# Side-chain changes in a nanobody directed against a SpoVG family protein

The target was a SpoVG family protein from Bacillota.

Target sequence: MNRQQNAVRPSESPPMEIEVKIYRPSPKGPVLADASVTLNGCFAIRGVQVREGKNGPFISMPSRQVRGEYRDICFPCTREFKQSFDQAVLNAYRMELTQDMEQPPEEQLEQDGPALGGMTM

Starting nanobody, numbered sequentially along the chain: QVQLVESGGGLVQAGGSLRLSCAASGFTVGSYDTHWYRQAPGKEREWVAAIEAGGGSTHYADSVKGRFTISRDNAKNTVYLQMNSLKPEDTAVYYCNVLVEIGRYRYVPYWGQGTQVTVSS

Structure prediction before any mutation:
């Protein structure tokens, strides 16, 4: 039978949803924010940080020490997903920073709209 | 429904030109950064070029600077990649990619199906 690996064909893979929650955003480093990221609504990554770097903000993944050097515990393992992941966290940081530094959040809450409960899709 | 469709690929002689299109539906393409990536046989997918939302600032990988130009036509909801002075090393499947915000702090990276570019020597 010529199945051509039909059982593992990835043609119907849905796009990966990236949900970001930002904590304690700051316009000034070295740590610009803490973040948690939820992938596809079902896998959470904590300990993500937005940090100030020489070439602007960058994303630091949770890490542990192995033989005296830090290694990321988890990370986007393809270049294209790393770009999407980092962009999502940075977009969320910039938006949350603006809301956190601006006036009372009442204006920001209109866009959040509790009316969107059960939303998205 | 969000969709990206690439077109314009084909077989071309070294030194030739092609223009790729990335037609977007289900969202306004000018509201998001659009990226082009490519993947050569046996290699990882690599970033090629980007055009930013709004003002449309452009960015290029070093390997294509001066030869490729990314542009956007908002009336046609389409992003283009003009490829000049093509080399055999440019042979790859070319993909466009957009990170779409589907809700507050929720993002989905969408990809097109890809279009094959083959540059013969």
């Amino acid at each position: 039978m010529n199945r051509q690996q039909n059982a593992v064909r990835p043609s119907e893979s849905p796009p990966m949803e990236i949900e970001v929650k930002i904590y304690r955003p700051s316009p000034k480093g070295p740590v610009l924010a803490d973040a948690s990221v939820t992938l596809n609504g079902c896998f959470a990554i904590r300990g993500v940080q937005v940090r100030e770097g020489k070439n602007g903000p960058f994303i630091s993944m949770p890490s542990r020490q192995v033989r005296g050097e830090y290694r990321d515990i988890c990370f986007p393992c393809t270049r294209e997903f790393k770009q999407s992941f980092d962009q999502a966290v940075l977009n969320a940081y910039r938006m949350e920073l603006t809301q956190d530094m601006e006036q009372p959040p009442e204006e920001q809450l209109e866009q959040d709209g509790p009316a969107l409960g059960g939303m998205t899709m | 429904q969000v969709q990206l469709v690439e077109s314009g690929g084909g077989l071309v002689q070294a030194g030739g030109s092609l223009r790729l299109s990335c037609a977007a539906s289900g969202f306004t393409v000018g509201s998001y950064d659009t990226h082009w990536y490519r993947q050569a046989p046996g290699k990882e997918r690599e970033w090629v070029a980007a055009i930013e939302a709004g003002g449309g600032s452009t960015h290029y990988a070093d390997s294509v600077k001066g030869r490729f130009t990314i542009s956007r036509d908002n009336a046609k909801n389409t992003v283009y990649l003009q490829m000049n002075s093509l080399k055999p090393e440019d042979t790859a499947v070319y993909y466009c990619n957009v990170l779409v915000e589907i809700g507050r702090y929720r993002y989905v990276p969408y990809w097109g199906q890809g279009t094959q570019v083959t540059v013969s020597s």

All structures and changes in binding described here were predicted by computation, and none was measured.

## CDR3 along the target strand and helix

The first step combined p.Ser31Asn, p.Gly103Ser and p.Arg106Lys in the nanobody, and the variant outperformed the starting design in silico. In CDR3, Arg106 had formed a salt bridge with target Glu17 and rested against target Glu19. In a shifted pose, Lys106 lay against both glutamates without the bridge, keeping a positive charge beside this acidic patch. Binder Tyr107 gained packing against target Ala92, while binder Ile102 drew away from Glu17. Positions 31 and 103 made no lasting contact, and no single change could be credited. The variant became the parent sequence.

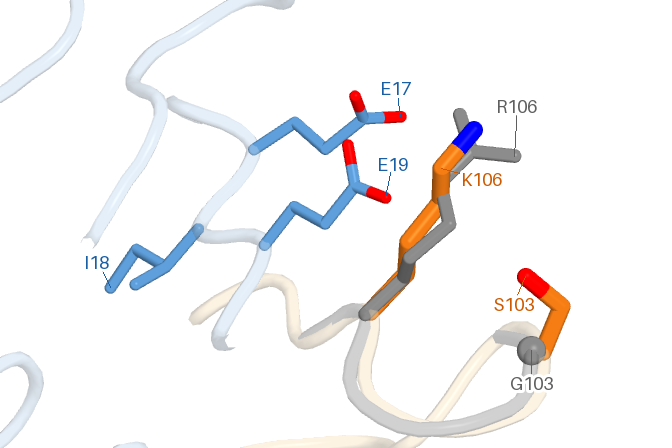
The p.Arg106Lys and p.Gly103Ser changes with target Glu17, Ile18 and Glu19, the old binder superposed on the new pose (old side chains gray, new ones orange, target residues blue). Only one of the repeated predictions is pictured each time, with dashes for its possible hydrogen bonds; only those that persist from model to model count as bonds in the text.

The next step, p.Asp33Asn, p.Ser57Tyr, p.Glu101Met and p.Arg104Lys, was expected to enhance affinity, and all four changes were kept. Binder Glu101 had only grazed Met95 on the target helix, whereas Met101 packed against it, plausibly a better match for that nonpolar side chain. The pose shifted, and Lys104 lacked the hydrogen bond that Arg104 had made to target Gln99. Position 33 lost its faint contacts with target Gln87 and Pro114, and position 57 remained unengaged. The individual contributions were not separated.

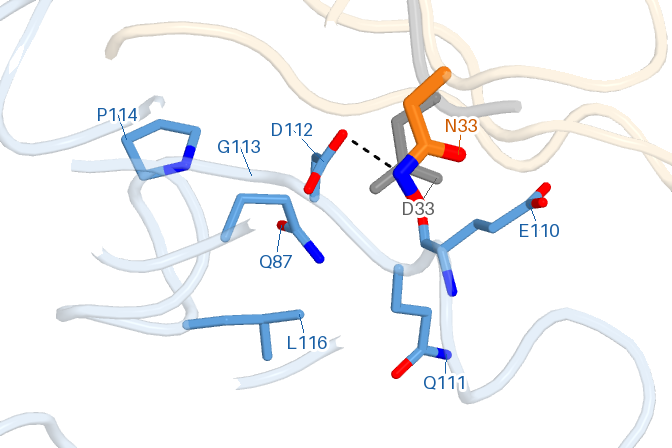
The p.Asp33Asn change, with target residues including Gln87 and Pro114.

A variant carrying p.Asn33Arg, p.His35Val, p.Tyr105Gly and p.Tyr107Pro greatly underperformed the parent sequence in silico. Binder Tyr105 and Tyr107 had made backbone hydrogen bonds with Val20 and Ile18 of the target strand, respectively, while their rings lay on the helix. Binder His35 had hydrogen-bonded to target Gln83. The variant docked differently, with Arg33 and Val35 against target Pro27, Pro107 against target Pro30, and Gly105 free. Proline lacks an amide hydrogen and glycine a side chain, so both strand pairing and helix packing probably suffered.

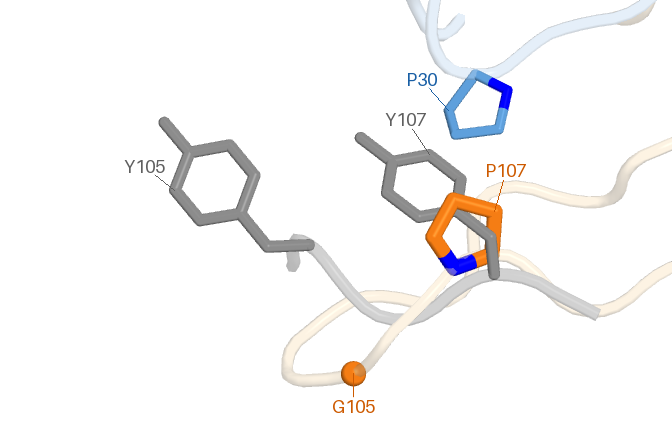
The p.Tyr107Pro and p.Tyr105Gly changes with target Pro30, the old binder superposed on the new pose.

Together, p.Asn31Gln, p.Ile102Leu and p.Tyr107Met were expected to reduce affinity sharply. No reliable complex emerged. In the parent sequence, Asn31 and Ile102 had made little or no contact, whereas Tyr107 had fitted among target Val20, Ala88, Asn91 and Ala92, hydrogen-bonding to Asn91 and the Ala92 backbone. Loss of its ring and hydroxyl was the likeliest cause, although it was not isolated.

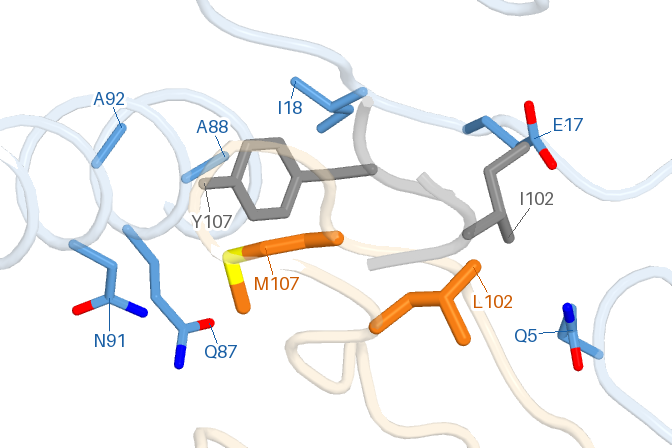
The p.Tyr107Met and p.Ile102Leu changes, with target residues including Glu17, Ala88, Asn91 and Ala92.

Alone, p.Tyr105Leu underperformed in silico. Leucine preserved the backbone bond to target Val20 and the packing against Ala92 and Met95, but the hydrogen bond to target Glu96 disappeared and the pose moved. An aliphatic side chain thus seemed to supply only part of what tyrosine offered.

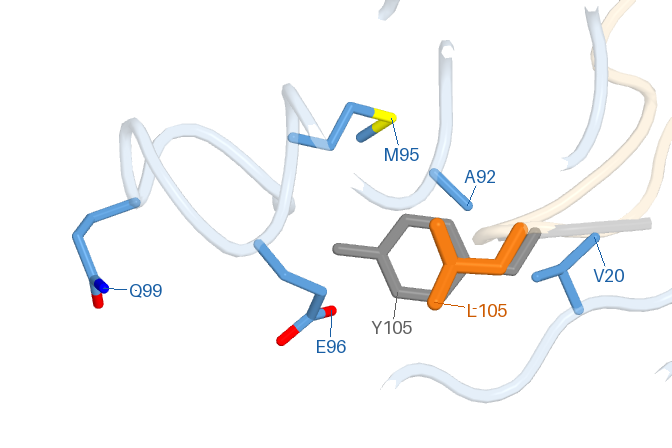
The p.Tyr105Leu change, with target Val20, Ala92, Met95, Glu96 and Gln99.

## CDR2 and the flanks of the paired strand

The step comprising p.Glu52Tyr, p.Tyr107Gly and p.Tyr110Ile underperformed by a wide margin in silico, and the nanobody could not be placed with confidence. Binder Glu52 had merely brushed target Glu110, and binder Tyr110 had leaned on target Pro15. Glycine at 107 removed the side chain lodged between the target strand and helix, probably the most costly of these changes.

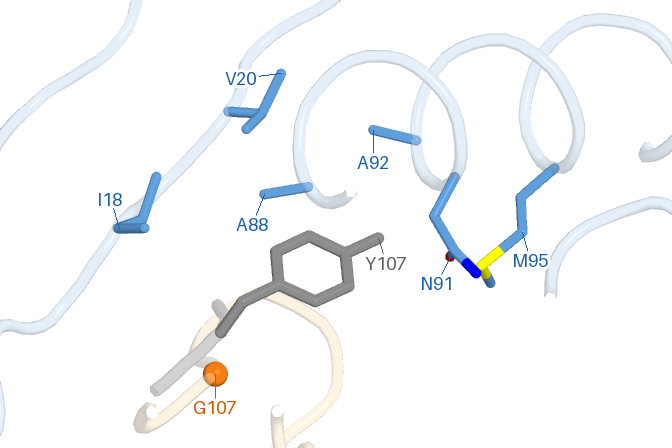
The p.Tyr107Gly change superposed on the parent pose, with target residues including Ile18, Val20, Ala88 and Asn91.

Reduced affinity was expected from p.Asn33Asp, p.Glu52Asp and p.Pro109Ala. Binder Pro109 had sat against target Ser84, whereas Ala109, in a shifted pose, only skimmed Ser84, Pro15 and Met16. Binder Asp33 regained a faint contact with target Gln87, and Asp52 made no stable contact. The proline ring may have provided both packing and rigidity, but the accompanying changes left this uncertain.

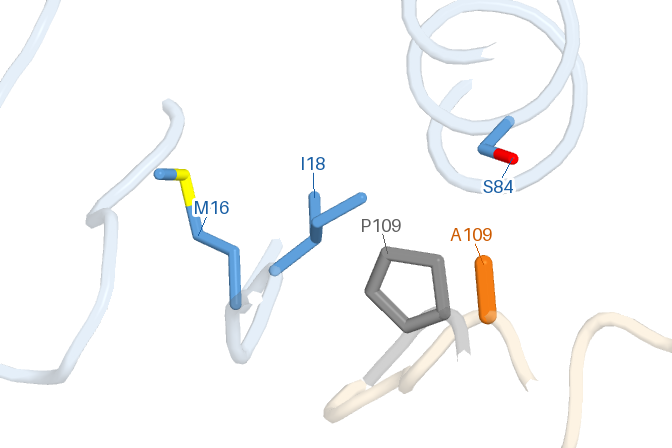
The p.Pro109Ala change, with target Met16, Ile18 and Ser84.

With p.Asn31Gly, p.Lys104Leu, p.Lys106Glu and p.Tyr110Asp, the nanobody severely underperformed the parent sequence in silico and yielded no dependable pose. Positions 31 and 104 had been unengaged. In the parent arrangement, Glu106 would have faced the like charges of target Glu17 and Glu19, and Asp110 would have replaced an aromatic contact with target Pro15. Either could have contributed.

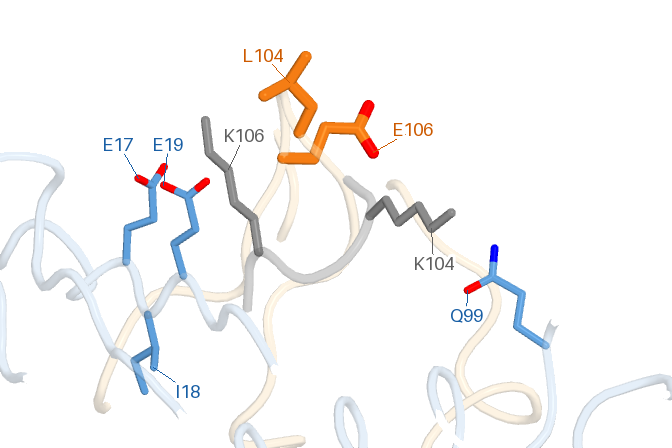
The p.Lys104Leu and p.Lys106Glu changes superposed on the parent pose, with target Glu17, Ile18, Glu19 and Gln99.

The single CDR2 change p.Ala53Gly was expected to enhance affinity, and it entered the parent sequence. Neither residue made steady contact with the target, so the effect was presumably indirect. As the pose adjusted, binder His35 gained a hydrogen bond to target Gln87 and framework Arg45 gained a salt bridge with target Glu80, while binder Tyr110 left Pro15. The backbone freedom of glycine may have allowed this reseating.

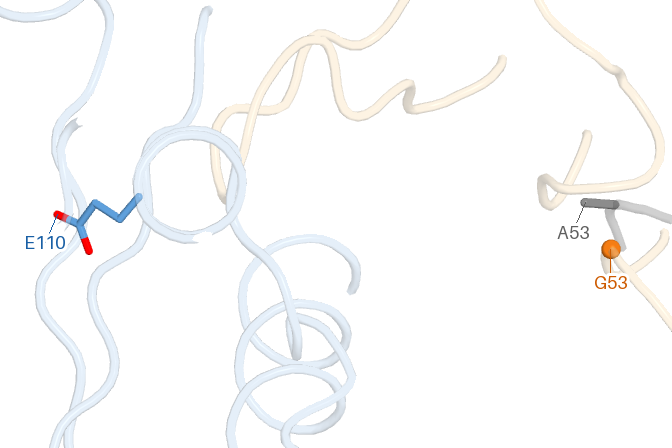
The p.Ala53Gly change, with target Glu110.

## CDR3 beside the acidic patch and the helix face

Introducing p.Ile102Ala, p.Tyr105His and p.Tyr107Pro was expected to reduce affinity greatly. No trustworthy complex was obtained. Binder Ile102 had been peripheral, but the two tyrosines had paired with the target strand and covered the helix from Ala88 to Glu96. Proline probably disturbed that pairing, and the effect of histidine could not be judged separately.

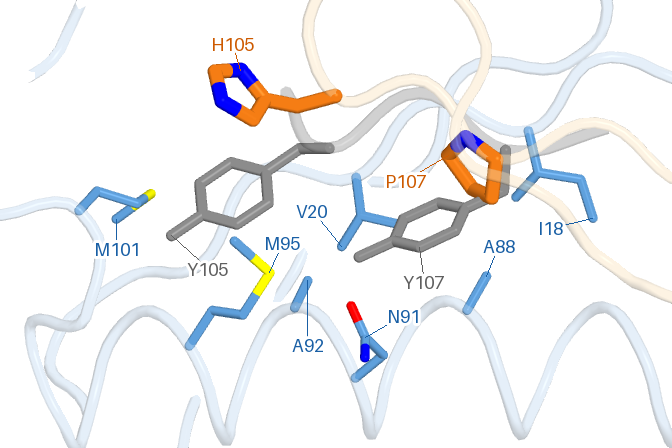
The p.Tyr107Pro and p.Tyr105His changes superposed on the parent pose, with target residues including Ile18, Val20, Ala92 and Met95.

On its own, p.Lys106Asn underperformed heavily in silico. Asparagine still lay against target Glu17 and even added a hydrogen bond to it. The pose shifted, however, and binder His35, Arg45 and Leu99 lost packing against target Gln83, Pro10 and Ser84, respectively. A long, positive side chain therefore appeared to suit this acidic patch better than a short, neutral hydrogen-bond donor.

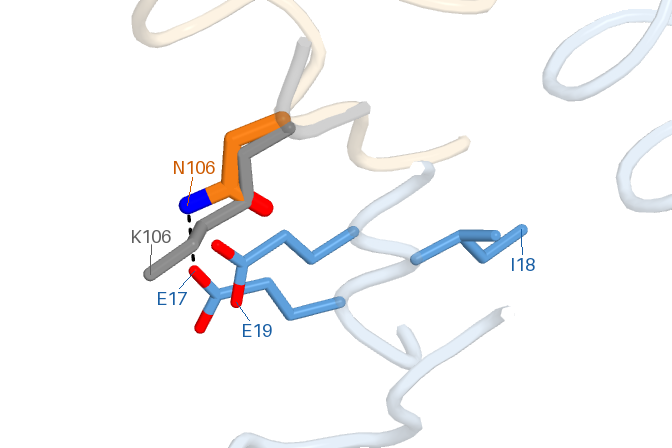
The p.Lys106Asn change with target Glu17, Ile18 and Glu19, the old binder superposed on the new pose.

A large reduction in affinity was expected for p.Leu99Phe. Binder Leu99 had nestled against Ser84, Gln87 and Ala88 on the target helix. The larger, rigid ring may not have fitted there, although the modelled complex was too uncertain to confirm a clash.

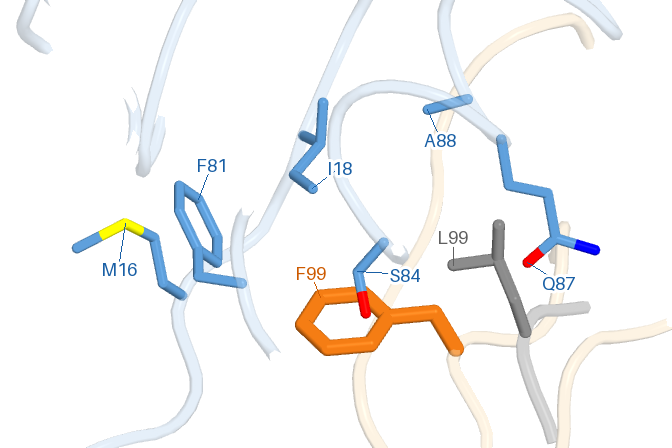
The p.Leu99Phe change, with target residues including Ser84, Gln87 and Ala88.

The combination of p.Asn31Ser, p.Met101Gln, p.Lys104Arg and p.Lys106Arg strongly underperformed in silico, with no reliable binding mode. Three changes restored starting residues, including the arginine beside target Glu17, and these had previously been compatible with this site. Suspicion therefore fell on polar Gln101, which replaced the binder's methionine against target Met95, although the reversions may also have mattered.

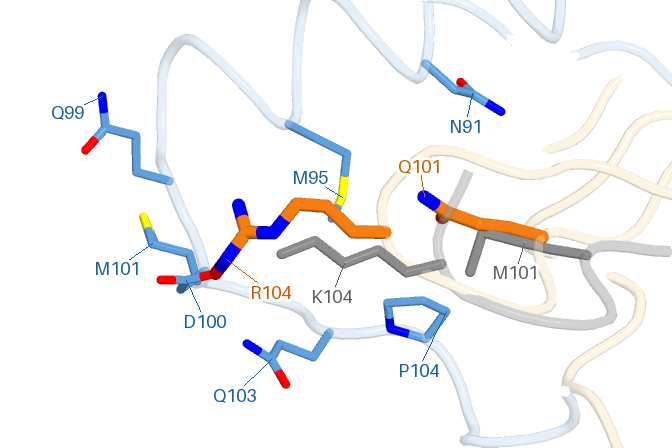
The p.Lys104Arg and p.Met101Gln changes, with target residues including Met95, Gln99 and Pro104.

The changes p.Asn97Arg, p.Tyr105Leu, p.Tyr107Asp and p.Pro109Phe were jointly expected to reduce affinity steeply, and the pose was unresolved. Leucine at 105 had already been unfavorable alone. In the parent geometry, Asp107 would have brought a charge against nonpolar target Val20, Ala88 and Ala92, while Arg97 and Phe109 would have added bulk near target Ser84.

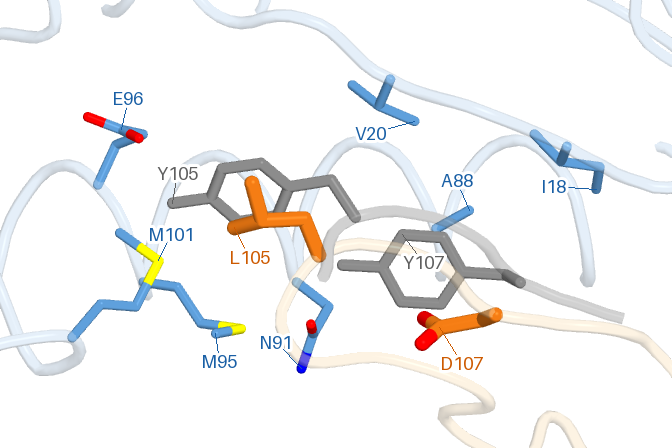
The p.Tyr107Asp and p.Tyr105Leu changes superposed on the parent pose, with target residues including Val20, Ala88, Asn91 and Glu96.

The p.Met101Leu variant underperformed the parent sequence in silico by a large margin. Leucine did not maintain the contact with target Met95, and as the pose moved, binder Tyr105, Tyr107 and Arg45 lost packing against target Glu96, Val20 and Pro10, respectively. A salt bridge from binder Lys106 to Glu17 and renewed contact of binder Tyr110 with Pro15 did not compensate. The reach and flexibility of methionine apparently mattered beyond its hydrophobicity.

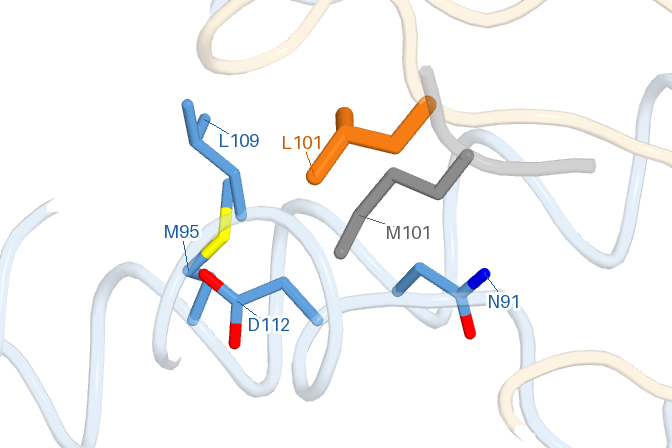
The p.Met101Leu change, with target Asn91, Met95, Leu109 and Asp112.

## The interface as a whole

The best design carried p.Ser31Asn, p.Asp33Asn, p.Ala53Gly, p.Ser57Tyr, p.Glu101Met, p.Gly103Ser, p.Arg104Lys and p.Arg106Lys. It far outperformed the starting nanobody in silico, and its interface was predicted with confidence.

Final sequence: QVQLVESGGGLVQAGGSLRLSCAASGFTVGNYNTHWYRQAPGKEREWVAAIEGGGGYTHYADSVKGRFTISRDNAKNTVYLQMNSLKPEDTAVYYCNVLVMISKYKYVPYWGQGTQVTVSS

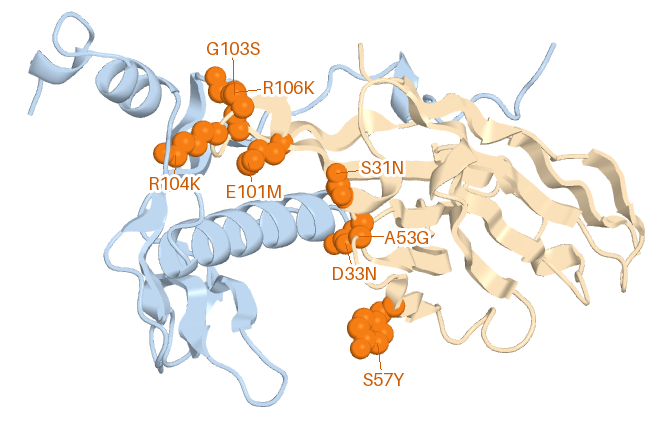
The final complex, with the target pale blue, the binder pale orange and side chains differing from the start as orange spheres.

The predictions favored a CDR3 that paired its backbone with target Ile18 and Val20 while laying tyrosines 105 and 107 on the helix, where they supplied both packing and hydrogen bonds. Around them, the preferred binder residues were leucine at 99 against target Ser84, Gln87 and Ala88, flexible methionine at 101 against target Met95, positive lysine at 106 beside target Glu17 and, less certainly, proline at 109. Binder His35, Tyr37, Arg45 and Trp111 formed a second patch around target Glu80, Gln83 and Gln87, which glycine at 53 appeared to assist indirectly.

The predictions disfavored aromatic bulk at 99, leucine at 101 or 105, and a short neutral or, probably, acidic residue at 106. Every variant lacking Tyr107 also fared far worse, although each carried other changes. An added hydrogen bond or salt bridge did not improve predicted binding when several packing contacts were lost with it.